# Swapping side chains on a nanobody for a KTSC domain protein

The target is a bacterial KTSC domain-containing protein.

Target sequence: MKMLIAFGLLFSTPLYADEVDSSIYNCTHKDTSLVRQVMITHQYPGCHVTYIKADETGNKTSKVLWRAQKSTNYCDNKGFDFVEETLQKKYGWVCVDDKNK

Starting nanobody, numbered sequentially along the chain: QVQLVESGGGLVQPGGRLRLSCAASGFKFEPLGMQWYRQSPGTERELVAAINLLNGDTDYGDSVKGRFTISRDNAKTTVYLEMNSLKPEDTATYYCSAFDPMGDYWGRGTQVTVSS

Predicted starting complex, target first:
């Protein structure tokens, strides 16, 4: 059961997205056609980092890797380090920040 | 090559206990998470338990909460499923799963049968 769905169900309008600030990394790799995304979501006063991947049938699944109740910098640091140190340096993914394209 | 090897399955009476193990090898780095799934003939595979290997957080399917516990060894190479208060509806093939940034990996499964 994903706790993220419960938080979003109280507001069903697409325009409230301005109340939740998210940045998204889109990651590709030369050795697979699969894609990965890392989403860093600020939901004041807290945050979470979500890892998103496609399964073998093309359906996306996600997992919250990190969460904080009273910090947004925690997720910025964890999400950035995961993208840079793990996905890019260790595994060779190329990740692009979609927020500022 | 990544290998996941389950063990500990078997035949047990209702109300009984079993402990499943999943030994992981062949990962270049540690996996990000490991899970137990189960499947009975004619049904879809369902999540039983999951552990986030980055921070130790766990999650459980509703039908097993309070009865099953997922855990890991200190080296994060073996994951366990402690199964208590077993019921006939827990009868299934239990699969270990793991994932890293490159893919999802599955073991061959171990049979658990709960029967009088």
């Amino acid at each position: 059961m994903k706790m993220l769905i419960a938080f979003g169900l109280l507001f069903s309008t697409p325009l409230y997205a301005d109340e939740v600030d998210s940045s998204i990394y889109n990651c590709t790799h030369k050795d697979t056609s699969l894609v990965r995304q890392v989403m860093i979501t600020h939901q004041y006063p807290g945050c979470h980092v979500t890892y998103i991947k496609a399964d073998e049938t093309g359906n996306k699944t996600s997992k919250v890797l990190w969460r904080a109740q009273k910090s947004t910098n925690y997720c910025d640091n964890k999400g950035f380090d995961f993208v840079e140190e793990t996905l890019q340096k260790k595994y060779g993914w190329v990740c692009v920040d979609d927020k500022n394209k | 090559q990544v290998q996941l090897v389950e063990s500990g399955g078997g035949l047990v009476q209702p109300g009984g206990r079993l402990r499943l193990s999943c030994a992981a090898s062949g990962f270049k780095f540690e996996p990000l998470g490991m899970q137990w799934y189960r499947q009975s003939p004619g049904t879809e595979r369902e999540l039983v338990a999951a552990i986030n290997l980055l921070n130790g957080d766990t999650d459980y399917g509703d039908s097993v909460k309070g009865r099953f516990t997922i855990s890991r060894d200190n080296a994060k190479t073996t994951v366990y499923l402690e199964m208590n208060s077993l019921k006939p509806e827990d009868t299934a093939t239990y699969y270990c799963s793991a994932f890293d940034p490159m893919g999802d990996y599955w073991g061959r499964g171990t049979q658990v049968t709960v029967s009088s």

All structures and binding outcomes here are computer predictions, and none has been measured.

## Candidate 1: L32→R

Q: The nanobody's L32, in CDR1, rests against target Y51 and F82. What happens with arginine there?

A: The candidate ranks far below the starting design, which remains our template, the best design so far. The model cannot place it reliably on the target. A charged side chain probably pays a steep price for leaving water to sit against aromatic rings.

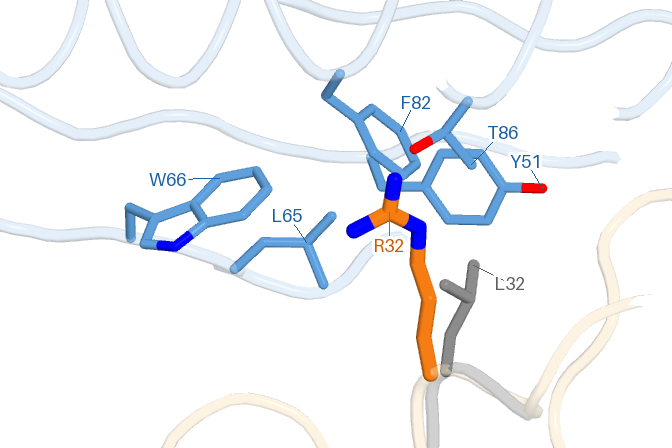
L32→R overlaid on the template's pose near target Y51 and F82, with the old side chain gray, the new one orange and target residues blue. Each close-up shows one of several predicted models, with close polar atoms joined by dashes; a bond that most other predictions lack is treated as absent in the text.

## Candidate 2: N55→I and G103→D

Q: N55 in CDR2 hydrogen-bonds to the backbone of target L65, while G103 in CDR3 grazes target R36. How do isoleucine and aspartate compare?

A: They come out far behind in the prediction. I55 leans on target W66 but cannot make the side-chain hydrogen bond, and D103 still only brushes target R36. The backbones of nanobody P101 and M102 gain bonds to target Y51 and R36, respectively. Losing the polar side chain or glycine's flexibility may outweigh those gains.

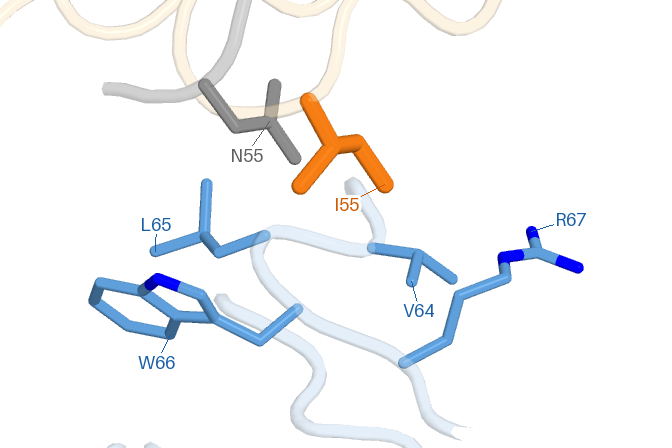
N55→I beside target V64, L65, W66 and R67.

## Candidate 3: F29→V

Q: F29 in CDR1 lies against K90 and Y91 on a target helix. What does a smaller valine do?

A: It scores below the template. V29 reaches the same residues and adds a hydrogen bond from its backbone to target Y91, so the contacts do not explain the drop.

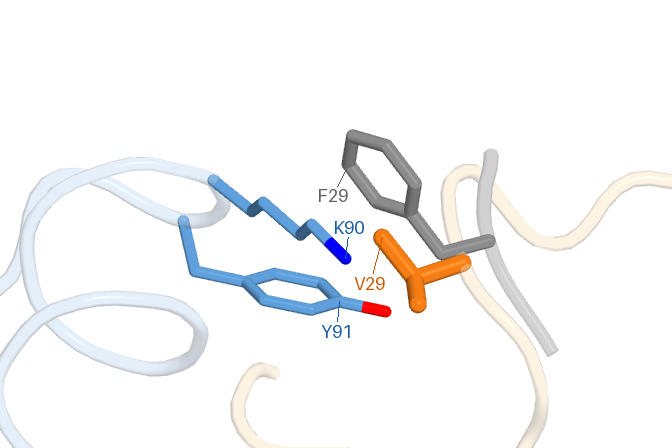
F29→V beside target K90 and Y91.

## Candidate 4: F29→I and D104→W

Q: F29 touches target K90 and Y91, and D104 in CDR3 forms a salt bridge with target K53. What if they become isoleucine and tryptophan?

A: By the model, this candidate is far less likely to bind, and no dependable complex emerges. Tryptophan adds bulk and removes the charge that paired with the lysine. That is a plausible cause, though the swap at 29 may contribute.

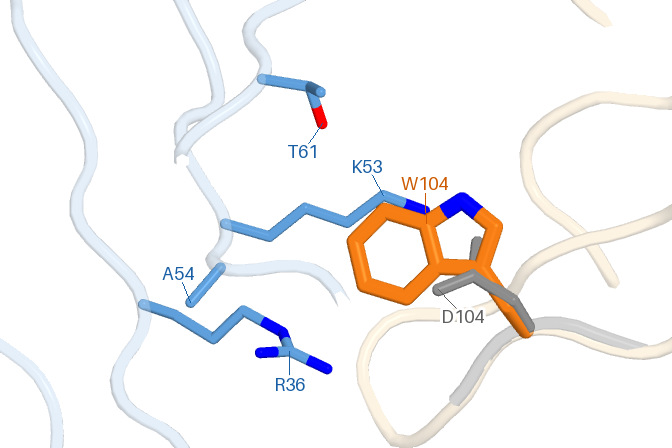
D104→W overlaid on the template's pose, near target R36, K53, A54 and T61.

## Candidate 5: M102→L

Q: M102 in CDR3 nestles among target H29, Y91 and W93. How does leucine, a hydrophobic residue of similar size, fare?

A: It ranks far lower, and its placement on the target is uncertain. Methionine is slender and flexible, whereas leucine branches. Shape may therefore matter among these rings as much as hydrophobicity does.

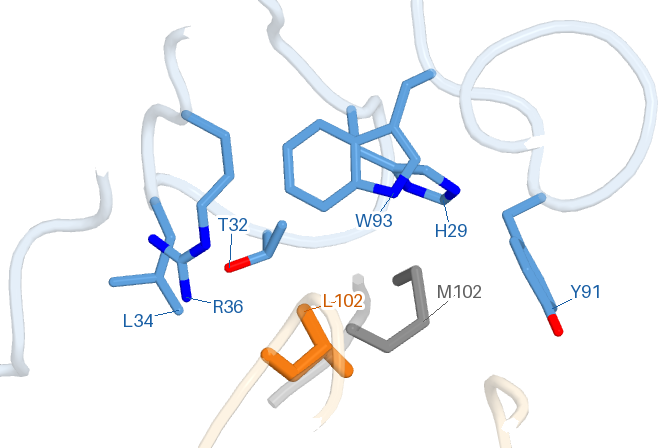
M102→L with nearby target residues including H29, Y91 and W93.

## Candidate 6: P101→R

Q: P101 in CDR3 sits against target L87 and Y91, and its backbone hydrogen-bonds to target R36. What comes of arginine here?

A: The prediction puts it far behind, with no convincing docked arrangement. Proline restricts the backbone and offers a compact nonpolar surface. Arginine probably loosens the loop while pushing a long, charged chain into a hydrophobic spot.

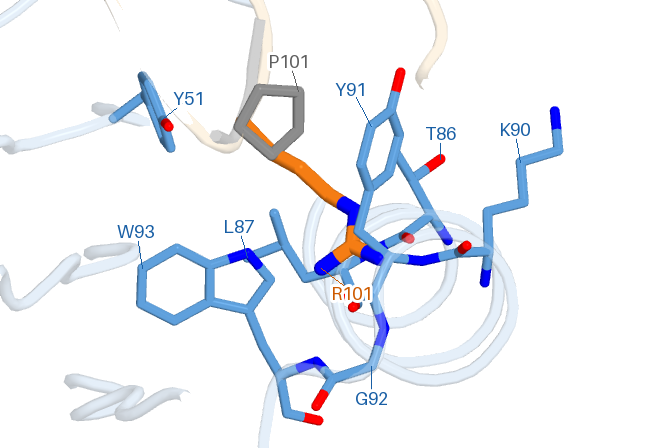
P101→R overlaid on the template's pose, near target L87, Y91 and W93.

## Candidate 7: F99→K and D104→N

Q: In CDR3, F99 contacts target Y51 and K63, and D104 pairs with target K53. How do lysine at 99 and asparagine at 104 perform?

A: Together they score far below the template, and the model finds no reliable way to seat the nanobody. Both swaps make the loop more positive where it faces target lysines. Repulsion is a reasonable guess, as is the loss of the aromatic ring.

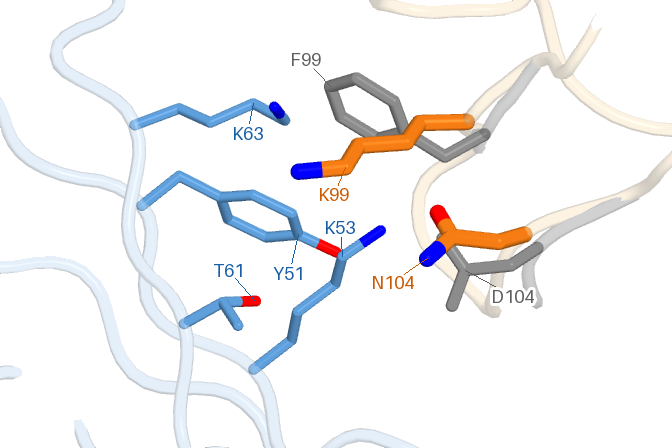
F99→K and D104→N overlaid on the template's pose, with target Y51, K53, T61 and K63.

## Candidate 8: L54→Y and D59→N

Q: In CDR2, L54 touches target L65 and W66, while D59 has no consistent partner. What changes with tyrosine and asparagine?

A: This pair ranks lower. Y54 meets target W66 and F82 but leaves L65, and nanobody N52 gains a hydrogen bond to the backbone of target V64. The larger ring may fit this patch less well, but its effect cannot be separated from the lost charge at 59.

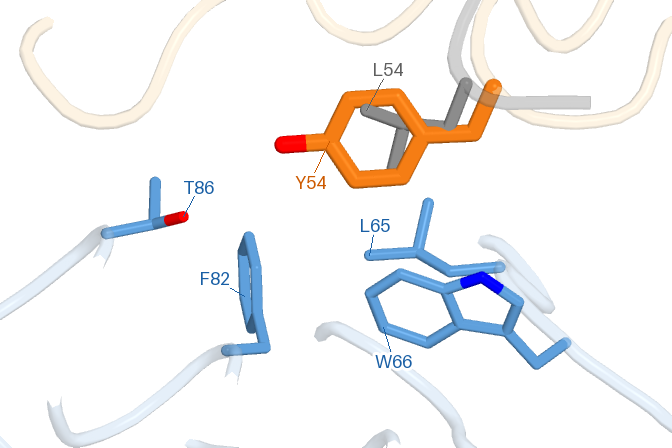
L54→Y among target L65, W66, F82 and T86.

## Candidate 9: N55→S and F99→Y

Q: N55 bonds to the backbone of target L65, and F99 lies against target Y51 and K63. What about serine and tyrosine in their places?

A: The candidate comes out ahead in the prediction and becomes the template. S55 only skims target L65 and W66, while Y99 keeps the old ring's partners. A hydroxyl on the ring may suit the lysine-rich surroundings, but the contacts show no clear gain, and either swap could be responsible.

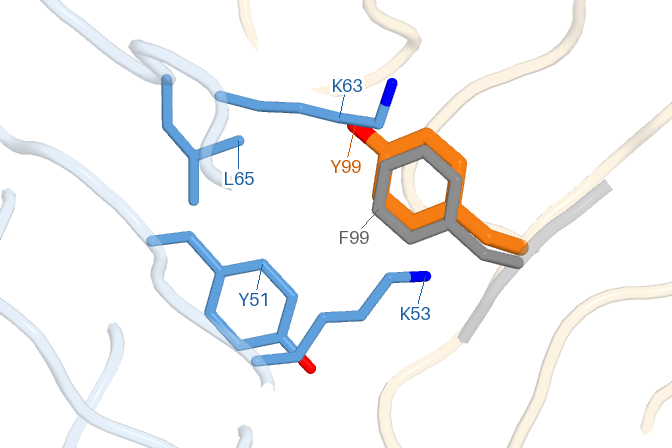
F99→Y with target Y51, K53, K63 and L65.

## Candidate 10: N52→S

Q: N52 in CDR2 hydrogen-bonds to the backbone of target L65. What happens when it is shortened to serine?

A: It scores above the template and is carried forward. S52 keeps the bond and also nestles against that leucine. Nanobody S55 now bonds to the same residue's backbone and contacts target W66, while framework Y37 gains a hydrogen bond to target K63. The shorter side chain probably lets CDR2 settle closer to this target strand.

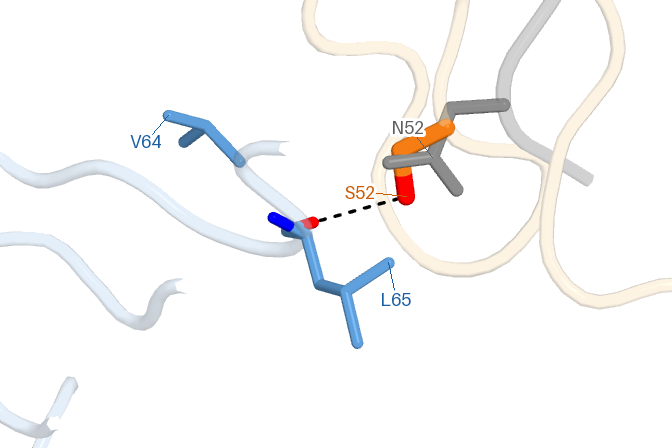
N52→S beside target V64 and L65.

## Candidate 11: T58→S and Y99→W

Q: The backbone of T58 in CDR2 bonds to target R67, and Y99 touches target Y51 and K63. Where do serine and tryptophan leave the design?

A: It ranks about level, so the template stays. W99 extends its reach to target L65, while S58 has no lasting contact. Nanobody L32 leaves target Y51, and the hydrogen bonds from nanobody Y37 and S52 disappear. The bigger ring's added contact may offset those losses.

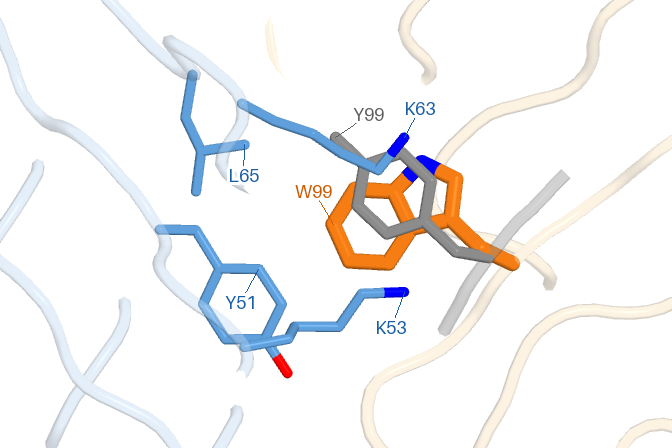
Y99→W with target Y51, K53, K63 and L65.

## Candidate 12: L54→Y and D57→Q

Q: L54 now touches target L65, W66 and F82. D57, also in CDR2, lies along target R67 and bonds to its backbone. How do tyrosine at 54 and glutamine at 57 do?

A: The model finds binding much less likely. Y54 again gives up target L65, contacting W66, F82 and T86. Q57 stays against target R67 without the hydrogen bond, and a salt bridge that nanobody D59 makes to that arginine in the template is lost. Disrupted polar contacts may compound an awkward tyrosine.

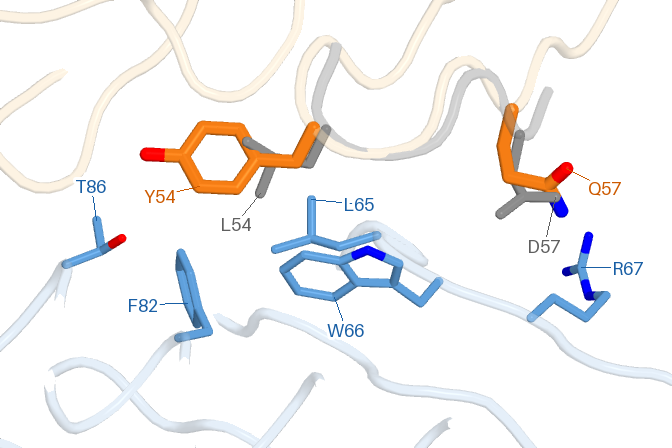
L54→Y and D57→Q with target L65, W66, R67, F82 and T86.

## Candidate 13: L32→H

Q: L32 still meets target Y51 and F82. What does histidine, with a ring of its own, do there?

A: It falls far behind in the prediction. H32 retains only target F82. Nanobody Y37 loses its bond to target K63, although Y99 picks up target L65. Taken with the arginine result, this suggests that the aromatic patch prefers a nonpolar partner.

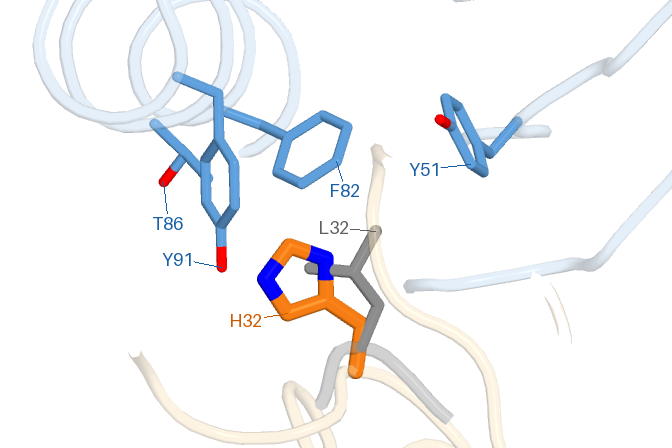
L32→H near target Y51, F82, T86 and Y91.

## Candidate 14: D57→K and M102→H

Q: D57 bonds to the backbone of target R67, and M102 sits among target H29, Y91 and W93. What follows from lysine and histidine?

A: The candidate scores far below the template. K57 touches target V64 and R67, bringing like charges together, and nanobody D59 loses its salt bridge. H102 keeps methionine's partners and adds a bond to the backbone of target Y91. Repulsion at 57 looks the likelier cause, though histidine may carry its own cost.

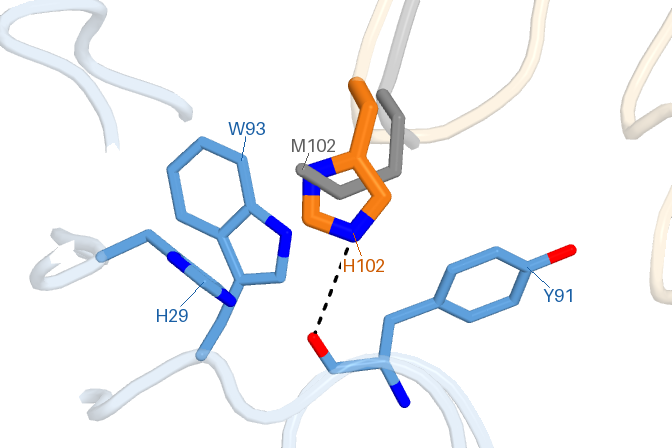
M102→H among target H29, Y91 and W93.

## Candidate 15: F29→P

Q: F29 leans on target K90 and Y91. How does proline compare?

A: The two score about the same, and the template is kept. P29 touches only target Y91. Nanobody A50 gains contact with target K63, while P101 loses a contact it had acquired with target W93. A large ring at 29 appears dispensable in this template.

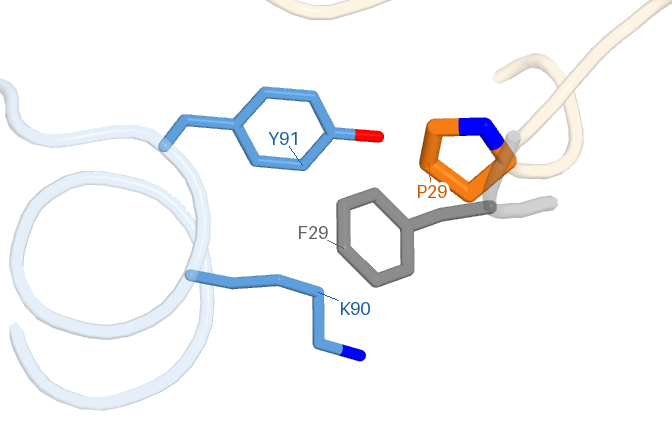
F29→P beside target K90 and Y91.

## Candidate 16: P101→F and D104→R

Q: P101 contacts target L87, Y91 and W93 and bonds through its backbone to target R36. D104 pairs with target K53. What if they become phenylalanine and arginine?

A: The result ranks far lower, with no trustworthy bound structure. Arginine puts a positive charge where a negative one faced lysine, and phenylalanine replaces a compact, loop-shaping residue with a bulky one. Either could be enough.

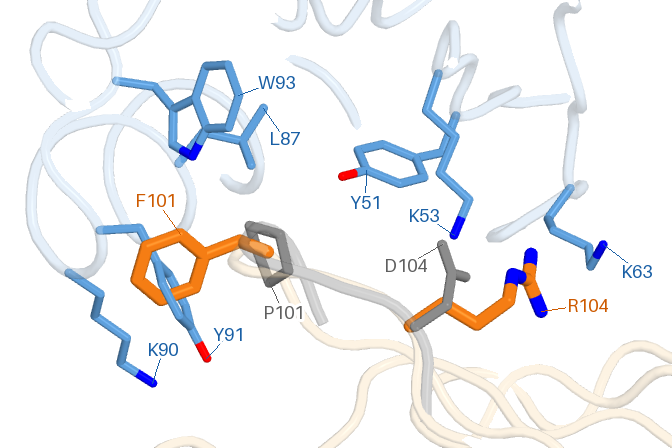
P101→F and D104→R overlaid on the template's pose, near target K53, L87, Y91 and W93.

## Candidate 17: M102→V

Q: M102 reaches target H29, Y91 and W93. What is the effect of valine?

A: This design is less likely to bind, by the model. V102 loses those contacts, making a hydrogen bond from its backbone to target R36. Elsewhere, the backbone of nanobody E30 bonds to target Y91 and Y99 meets target L65, but F29 leaves target K90 and P101 leaves target W93. Valine is probably too short to reach the rings.

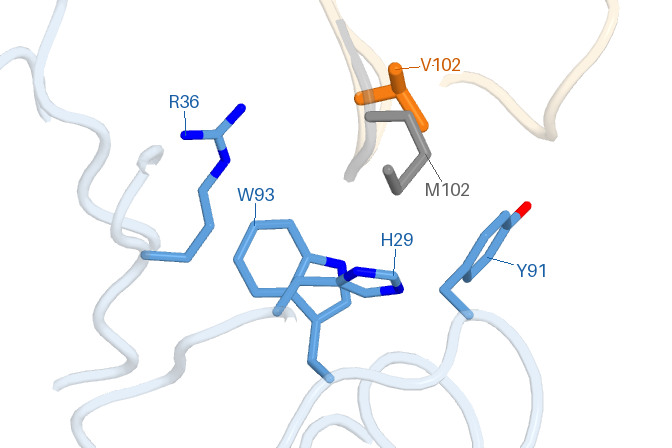
M102→V with target H29, R36, Y91 and W93.

## Candidate 18: L54→G and S55→G

Q: L54 covers target L65, W66 and F82, while S55 bonds to the backbone of target L65 and touches W66. What happens with glycine at both positions?

A: The pair comes out behind in the prediction. G54 hardly reaches target W66, though G55 makes a backbone-to-backbone bond with target L65. Nanobody D57 and D59 lose their hydrogen bond and salt bridge to target R67. Less hydrophobic contact and a floppier loop are both likely contributors.

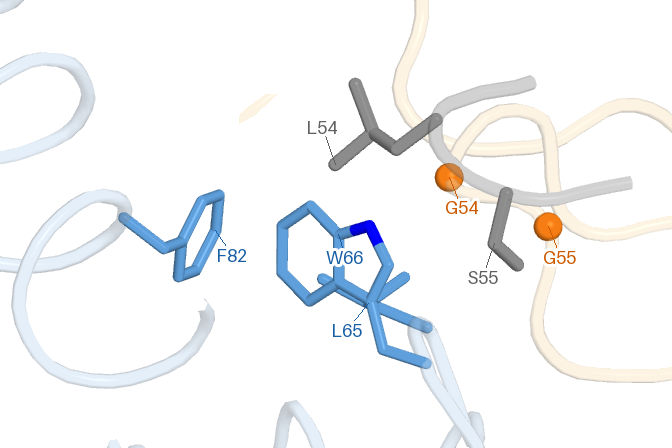
L54→G and S55→G beside target L65, W66 and F82.

## Candidate 19: F29→A and M102→F

Q: F29 rests on target K90 and Y91, and M102 on target H29, Y91 and W93. How does the design fare with alanine at 29 and phenylalanine at 102?

A: It ranks higher and becomes the template. A29 keeps target Y91, and F102 keeps all of methionine's partners. The backbone of nanobody E30 bonds to target Y91, A50 meets target K63 and Y99 meets target K53, while P101 leaves target W93. A flat, nonpolar ring may suit the aromatic cluster, and alanine may let CDR1 adjust, but neither swap is tested alone.

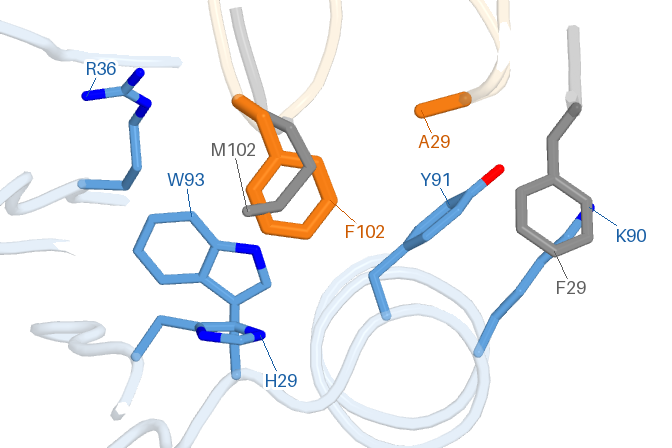
M102→F and F29→A with target H29, R36, K90, Y91 and W93.

## The final design

Candidate 19 is the best overall, ranking far above the start in the prediction. It carries F29→A, N52→S, N55→S, F99→Y and M102→F.

Final sequence: QVQLVESGGGLVQPGGRLRLSCAASGFKAEPLGMQWYRQSPGTERELVAAISLLSGDTDYGDSVKGRFTISRDNAKTTVYLEMNSLKPEDTATYYCSAYDPFGDYWGRGTQVTVSS

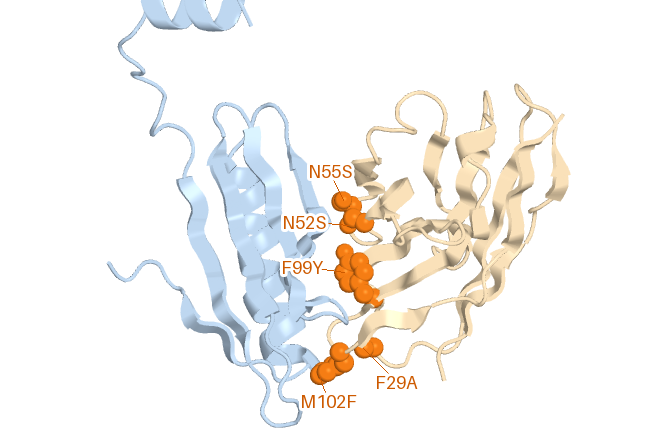
The final complex, with the target pale blue, the nanobody pale orange and side chains that differ from the start as orange spheres.

## What this target wants from a binder

The predictions favor nonpolar side chains of particular shapes against the target's aromatic surface. Nanobody L32 covers target Y51 and F82, L54 covers target L65, W66 and F82, and P101 fits against target L87 and Y91. At 102, phenylalanine or methionine suits target H29, Y91 and W93. An aromatic residue at 99 bridges target Y51 and K63. Position 29 can do without its ring, though its results follow no simple size rule.

Along the target strand from K63 to R67, the model favors small hydrogen-bonding residues, with serines at nanobody 52 and 55 engaging the backbone of target L65. The evidence is cleanest at 52, where the swap stands alone.

Around these patches, the favored design matches charges. Nanobody D104 faces target K53, D57 and D59 face target R67, E30 pairs with target K90, and framework R45 pairs with target E56.

The predictions argue against charged or polar residues at nanobody 32, arginine at 101, and leucine or valine at 102. On the less direct evidence of paired swaps, they also disfavor tyrosine or glycine at 54, isoleucine at 55, lysine at 99, and giving up the aspartates at 57 and 104.